Engineer: The target is the phosphocarrier protein HPr from Bacillota.

Target sequence: MVRATVKVKNKVGLHARPAALFVQEAMKYPCKITVESDGKRADAKSILQVLALGVKCGQEISIITEGENENTALQKLVSLVENGLEGA

Starting minibinder: NNDDEVIKPNGSESKREIKERFRRMGLRNAKEYGISLDDVDDFAEMLYLELANNPGGLTIRQIKRIARKLLQILKEEAEEERAQ

Backbone model:
Amino acid sequence: MVRATVKVKNKVGLHARPAALFVQEAMKYPCKITVESDGKRADAKSILQVLALGVKCGQEISIITEGENENTALQKLVSLVENGLEGA
Amino acid sequence: NNDDEVIKPNGSESKREIKERFRRMGLRNAKEYGISLDDVDDFAEMLYLELANNPGGLTIRQIKRIARKLLQILKEEAEEERAQ
Repeated sequence: MVRATVKVKNKVGLHARPAALFVQEAMKYPCKITVESDGKRADAKSILQVLALGVKCGQEISIITEGENENTALQKLVSLVENGLEGA
Repeated sequence: NNDDEVIKPNGSESKREIKERFRRMGLRNAKEYGISLDDVDDFAEMLYLELANNPGGLTIRQIKRIARKLLQILKEEAEEERAQ
């Protein structure tokens, strides 16, 4: 199990298109992926749960990966968030 | 009624066919929810992602329930954008 905390930089937050991009990337990995924000948890592979977090620009999220390819998954998802969730 | 039919992400329909069904569903609701054609594309992708997260499949009833939640989220986003 590995974890990292990253700030959401894109102006709309973890919303519609940015959220879909994040979830789509998370689904490429076999490991369990959890997103935490402000005491709430979401399955990173569920778009409904991720949207329910209500993450806005400037908020931090913690990404937790556990299982096969956990390190690769974490590195890719952190990079995606740090790059502003571009590529809609 | 087909509401009990199960759609599987890896069943007889391809990803493209399923997403097209979802796009048509979104398009039929776009005027009511005040969302753009780009929003309809986002809706179809998001609904497919939720289906794909359920490898055992979802019934049509479950898909419609998820679809309403996604459409409501997109409606609220569109309303916020207009208010700025």

Analyst: All structures and binding outcomes here are computed predictions, not measurements.

Engineer: With the starting binder as the reference, do L49F, E50Q and E80Q sacrifice predicted binding strength?

Analyst: Yes, a great deal. In the reference's second helix, L49 rests against target A20, V23, Q24 and M27, while E50 hydrogen-bonds to target S46 and the I47 backbone. E80 has no steady contact. The design has no reliable pose, so the cause is unclear.

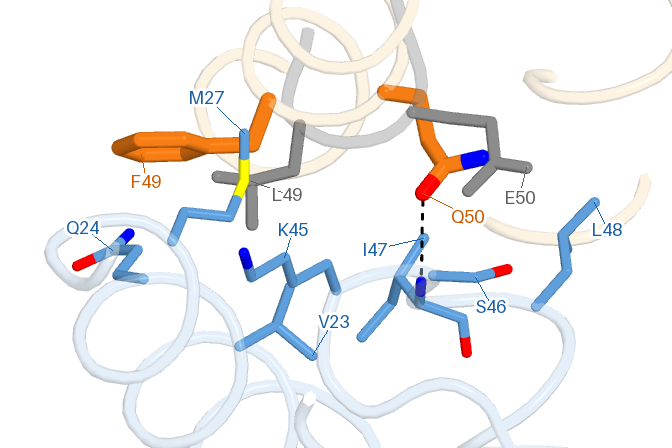
L49F and E50Q near target V23, Q24, M27, S46 and I47, with old side chains gray, new ones orange and target residues blue. Here and below, any dashes link polar atoms that lie close in one sampled model; the text follows the consensus of the predictions, so the two can differ.

Engineer: Suppose we swap in D42Q, L49T and N53E. An upgrade?

Analyst: No, a large predicted downgrade, with no dependable pose. D42 forms a salt bridge with target R17, and N53 hydrogen-bonds to target D43 and the K45 backbone. Removing the first charge, placing an acid near D43 or shrinking L49 could each hurt.

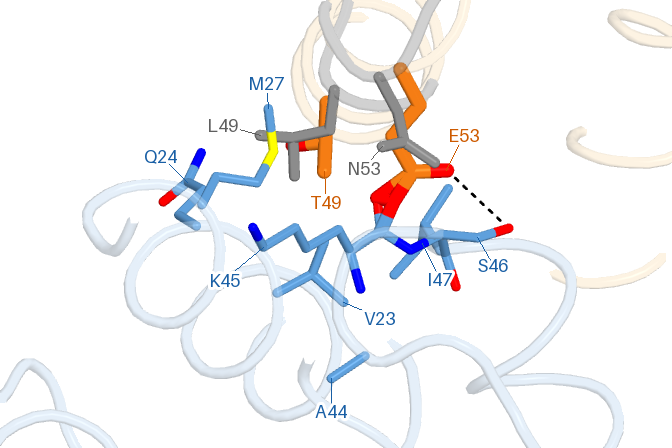
L49T and N53E near target V23, Q24, M27 and K45.

Engineer: Does a design with D42L, M46L and A52K bind more or less avidly?

Analyst: Far less avidly, by prediction. The reference's M46 touches target I47, and A52 just grazes target M27. The new placement is too uncertain to show which mutation matters.

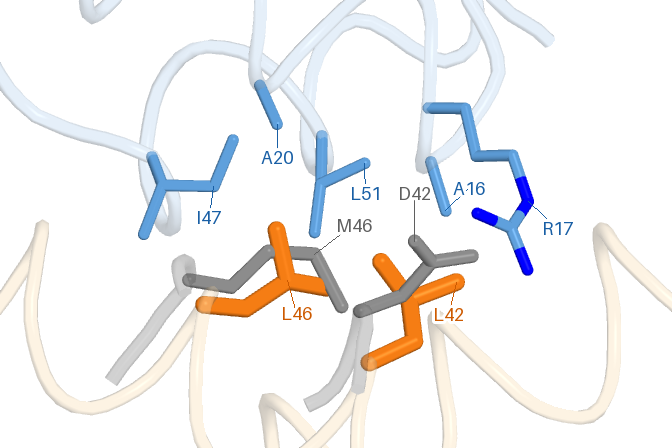
M46L and D42L near target A16, R17 and I47.

Engineer: Before I order D42E with I73M, do they hurt binding?

Analyst: Yes, predicted binding suffers badly, and no pose is trustworthy. I73, in the third helix, lies against target L51. Both mutations keep the general chemistry but add reach, which may spoil the fit.

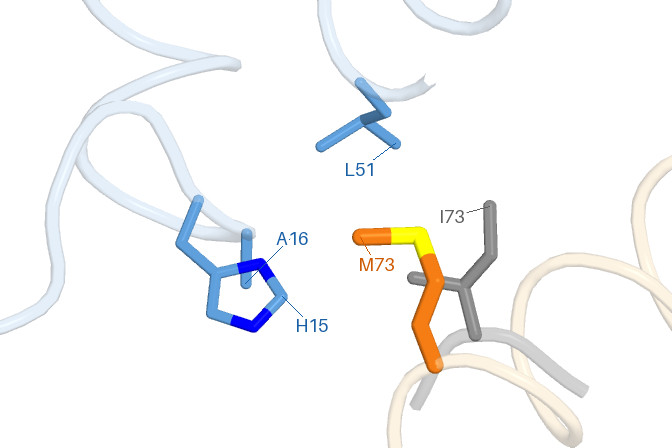
I73M laid onto the reference pose, near target H15, A16 and L51.

Engineer: Will N29K and M46L let the binder engage more strongly?

Analyst: Yes, more strongly in the prediction, and this becomes the reference. L46 keeps target I47 and adds A16, both nonpolar, while position 29 has no steady contact before or after. However, L49 loses target V23 and M27, and N53 loses its bond to target D43. Neither mutation alone can claim the gain.

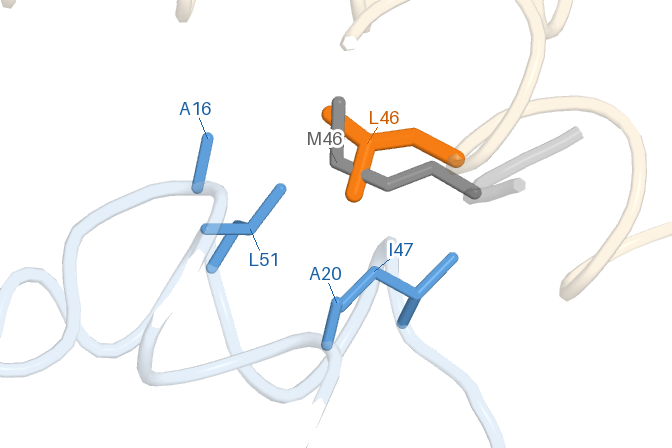
M46L near target A16, A20, I47 and L51.

Engineer: Following A52K, L70V and E77D, how does the binder compare?

Analyst: It is predicted to bind far worse, without a credible pose. L70 leans on target L48, and E77 hydrogen-bonds to target H15. Shorter side chains may fall short of those partners, though A52K is also suspect.

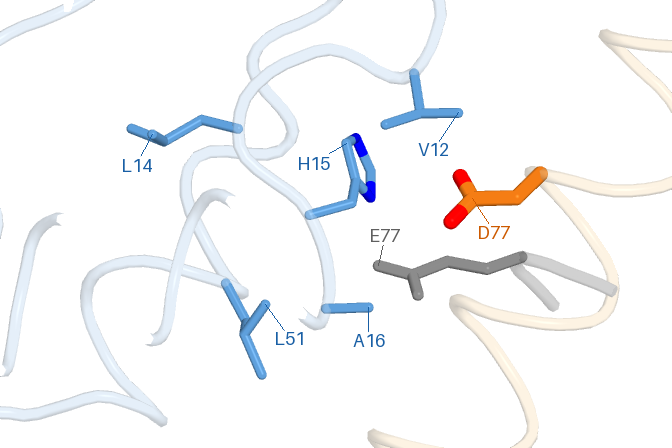
E77D near target H15, A16 and L51.

Engineer: Do E50H and A52Y sacrifice strength?

Analyst: Yes, predicted strength falls sharply. H50 touches target L48 but lacks glutamate's hydrogen bonds to S46 and the I47 backbone, and binder K69 loses L48. Y52 and L49 gain contact with target M27, and L46 with A20, but that packing apparently cannot compensate.

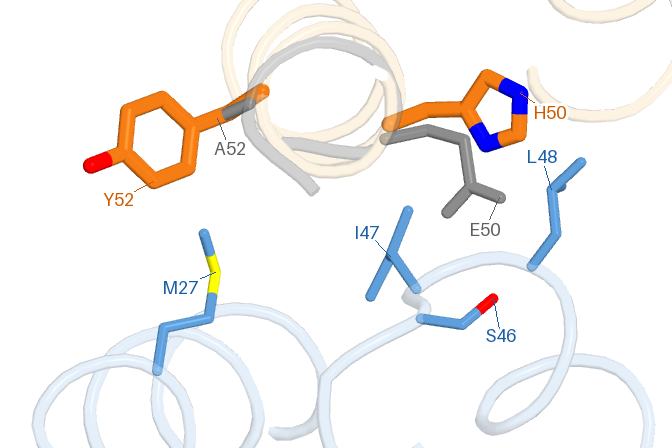
E50H and A52Y near target M27, S46, I47 and L48.

Engineer: Would swapping in E50M and E81Y be an upgrade?

Analyst: No, a steep computed downgrade, leaving the pose uncertain. Methionine is a poor substitute for E50's hydrogen-bonding carboxylate, and E81's bond to target H15 is also at stake.

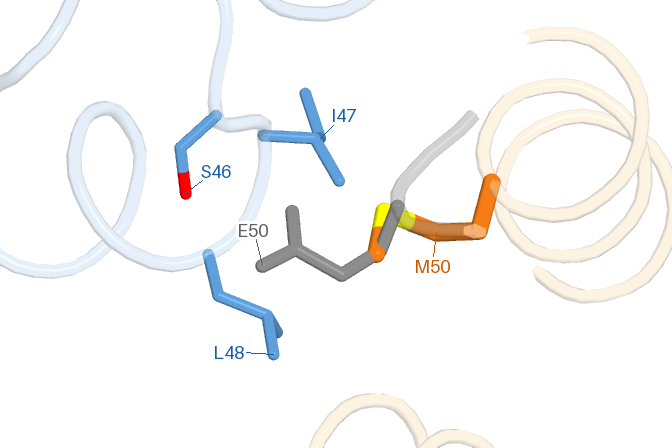
E50M near target S46, I47 and L48.

Engineer: Is L46K alone more or less avid than the reference?

Analyst: Much less avid, as modelled. Lysine keeps target A16 but loses I47, and binder D42 loses its packing and salt bridge with target R17. A positive charge probably suits neither this nonpolar patch nor the nearby arginine.

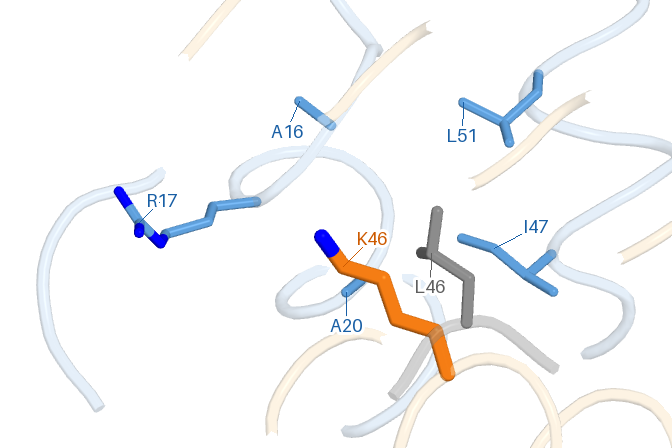
L46K near target A16, R17 and I47.

Engineer: Before E50Y and E80S go on the order sheet, do they hurt?

Analyst: Yes, predicted binding suffers greatly. Tyrosine lies against target I47 and L48 but makes neither of E50's hydrogen bonds. S80 gives up the salt bridge E80 has with target K56 in this reference, and D42 stops packing against target R17. The lost polar contacts are plausible causes.

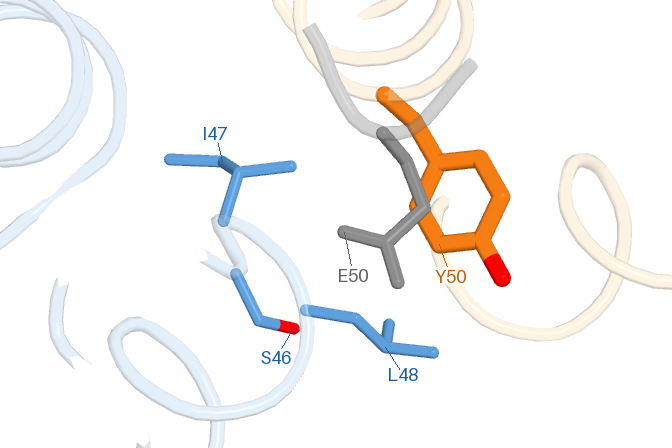
E50Y near target S46, I47 and L48.

Engineer: Will L49E strengthen engagement?

Analyst: No, it is predicted to be far weaker, with no settled pose. L49 here covers target A20, Q24 and I47. Burying a carboxylate against that largely nonpolar surface is probably costly.

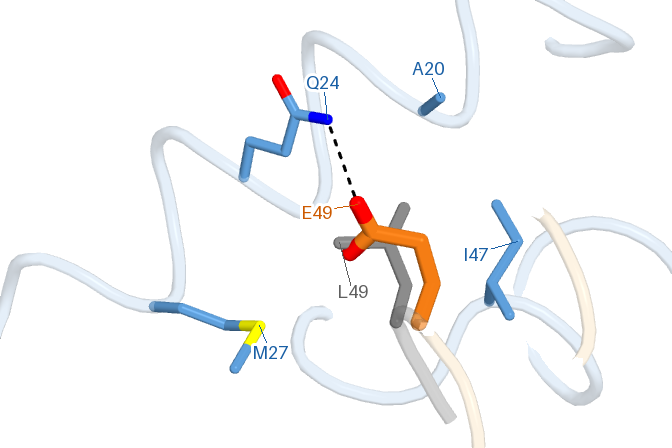
L49E near target A20, Q24, M27 and I47.

Engineer: Following D42L alone, how does binding compare?

Analyst: It is predicted to be better, making this the reference. Leucine still packs against target R17, whose side chain has a nonpolar stretch, and binder D39 takes over the salt bridge. N53 regains its bond to target D43, while E77 trades its H15 hydrogen bond for contact with target A16. With D42L and M46L both accommodated, A52K looks the likely problem in the earlier design combining all three.

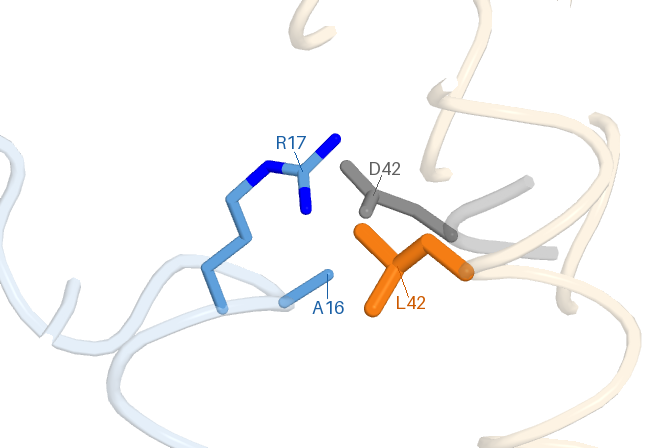
D42L near target A16 and R17.

Engineer: Do N10G, K15E and L46M sacrifice strength?

Analyst: No, predicted strength improves, and all three carry forward. Restored M46 touches target A16 and I47, where L46 in the preceding reference touches only I47. Binder positions 10, in a loop, and 15, in the first helix, make no steady target contact. Each swap between leucine and methionine comes with other mutations, so neither residue is shown to be superior.

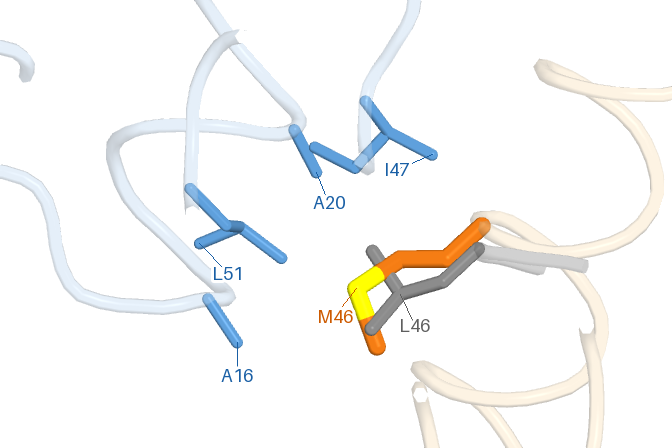
L46M near target A16, A20, I47 and L51.

Engineer: Suppose we try L42Q, E50Y and K69T. An upgrade?

Analyst: No, a large predicted downgrade. Q42 retains target A16 and R17, but Y50 again lacks the bonds to target S46 and I47, and the shorter T69 scarcely reaches target L48. N53 loses its bond to target D43, although E77 regains one to H15. The recurring loss at position 50 is suggestive, though not isolated.

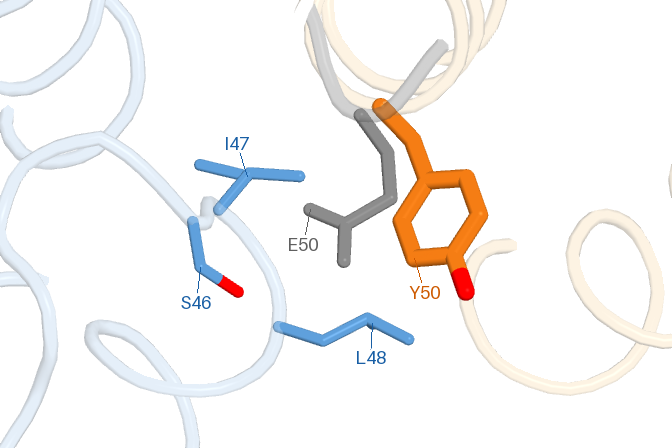
E50Y near target S46, I47 and L48.

Engineer: Does L49P bind more or less avidly?

Analyst: Far less avidly, by prediction. Proline touches target M27 instead of A20, V23 and Q24. E50 also loses packing against target S46 and L48, and N53 its bond to D43. Proline lacks the backbone hydrogen a helix needs, so it may distort this whole stretch.

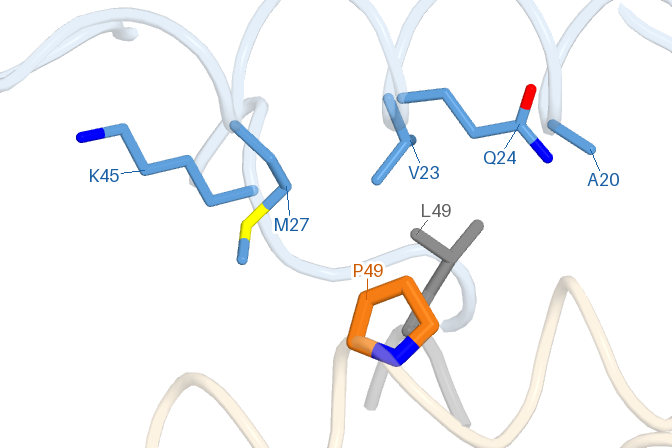
L49P near target A20, V23, Q24 and M27.

Engineer: Before I order E50Y, A52V and E77P, do they hurt binding?

Analyst: Yes, predicted binding drops heavily. V52 gains packing against target M27, but Y50 forfeits glutamate's hydrogen bonds and N53 loses its bond to target D43. P77 only brushes target H15, loses E77's packing and backbone bond with A16, and may disrupt the third helix.

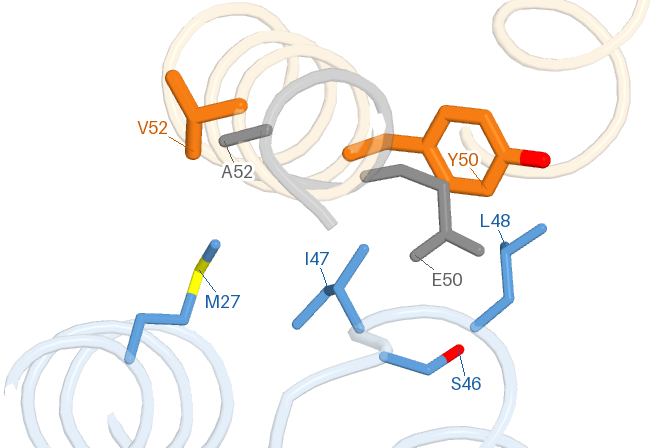
E50Y and A52V near target M27, S46, I47 and L48.

Engineer: Will M46I and E80V give stronger engagement?

Analyst: No, much weaker in the prediction. I46 keeps target A16 and I47 and adds A20, yet binder K69 and L70 both leave target L48, and E50 stops packing against S46. V80 loses E80's hydrogen bond to target H15. Either that loss or isoleucine's branching near the backbone could shift the fit.

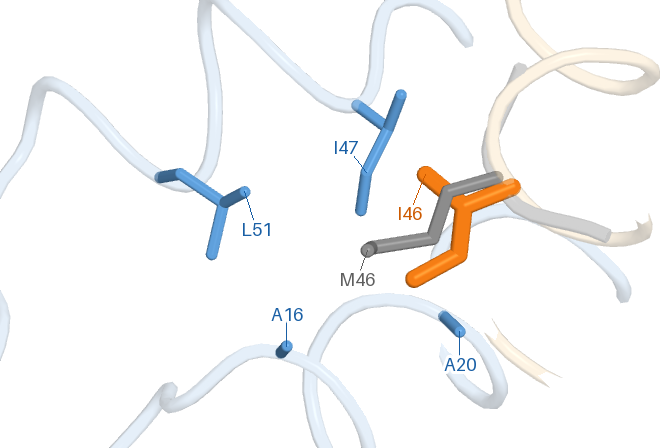
M46I near target A16, A20, I47 and L51.

Engineer: Which design comes out best overall?

Analyst: The one carrying N10G, K15E, N29K and D42L, with position 46 back at methionine. It is predicted to bind far better than the start, with a confidently modelled interface.

Final sequence: NNDDEVIKPGGSESEREIKERFRRMGLRKAKEYGISLDDVDLFAEMLYLELANNPGGLTIRQIKRIARKLLQILKEEAEEERAQ

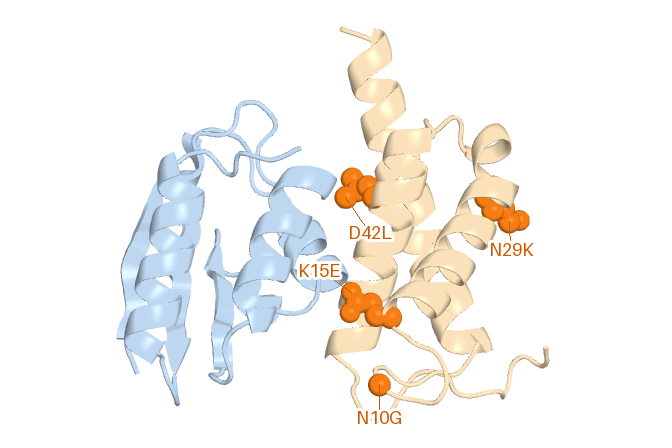
The final complex, with the target pale blue, the binder pale orange and side chains differing from the start as orange spheres.

Engineer: What does this target want from a binder?

Analyst: The predictions favor nonpolar side chains along the binder's second helix: leucine at 42 against target A16 and R17, methionine or leucine at 46 against A16 and I47, and leucine at 49 against A20, V23 and Q24. Beside them, they favor hydrogen-bonding residues: E50 for target S46 and the I47 backbone, and N53 for target D43 and the K45 backbone.

In the third helix, the best design covers target L48 with I66, K69 and L70, and L51 with I73, while E77 and E80 hydrogen-bond to the target's A16 backbone and H15, respectively.

The predictions argue against lysine at 46 and glutamate or proline at 49. Every design replacing E50 or enlarging A52 also fares far worse, though always alongside other mutations. Extra packing appears a poor trade for E50's hydrogen bonds.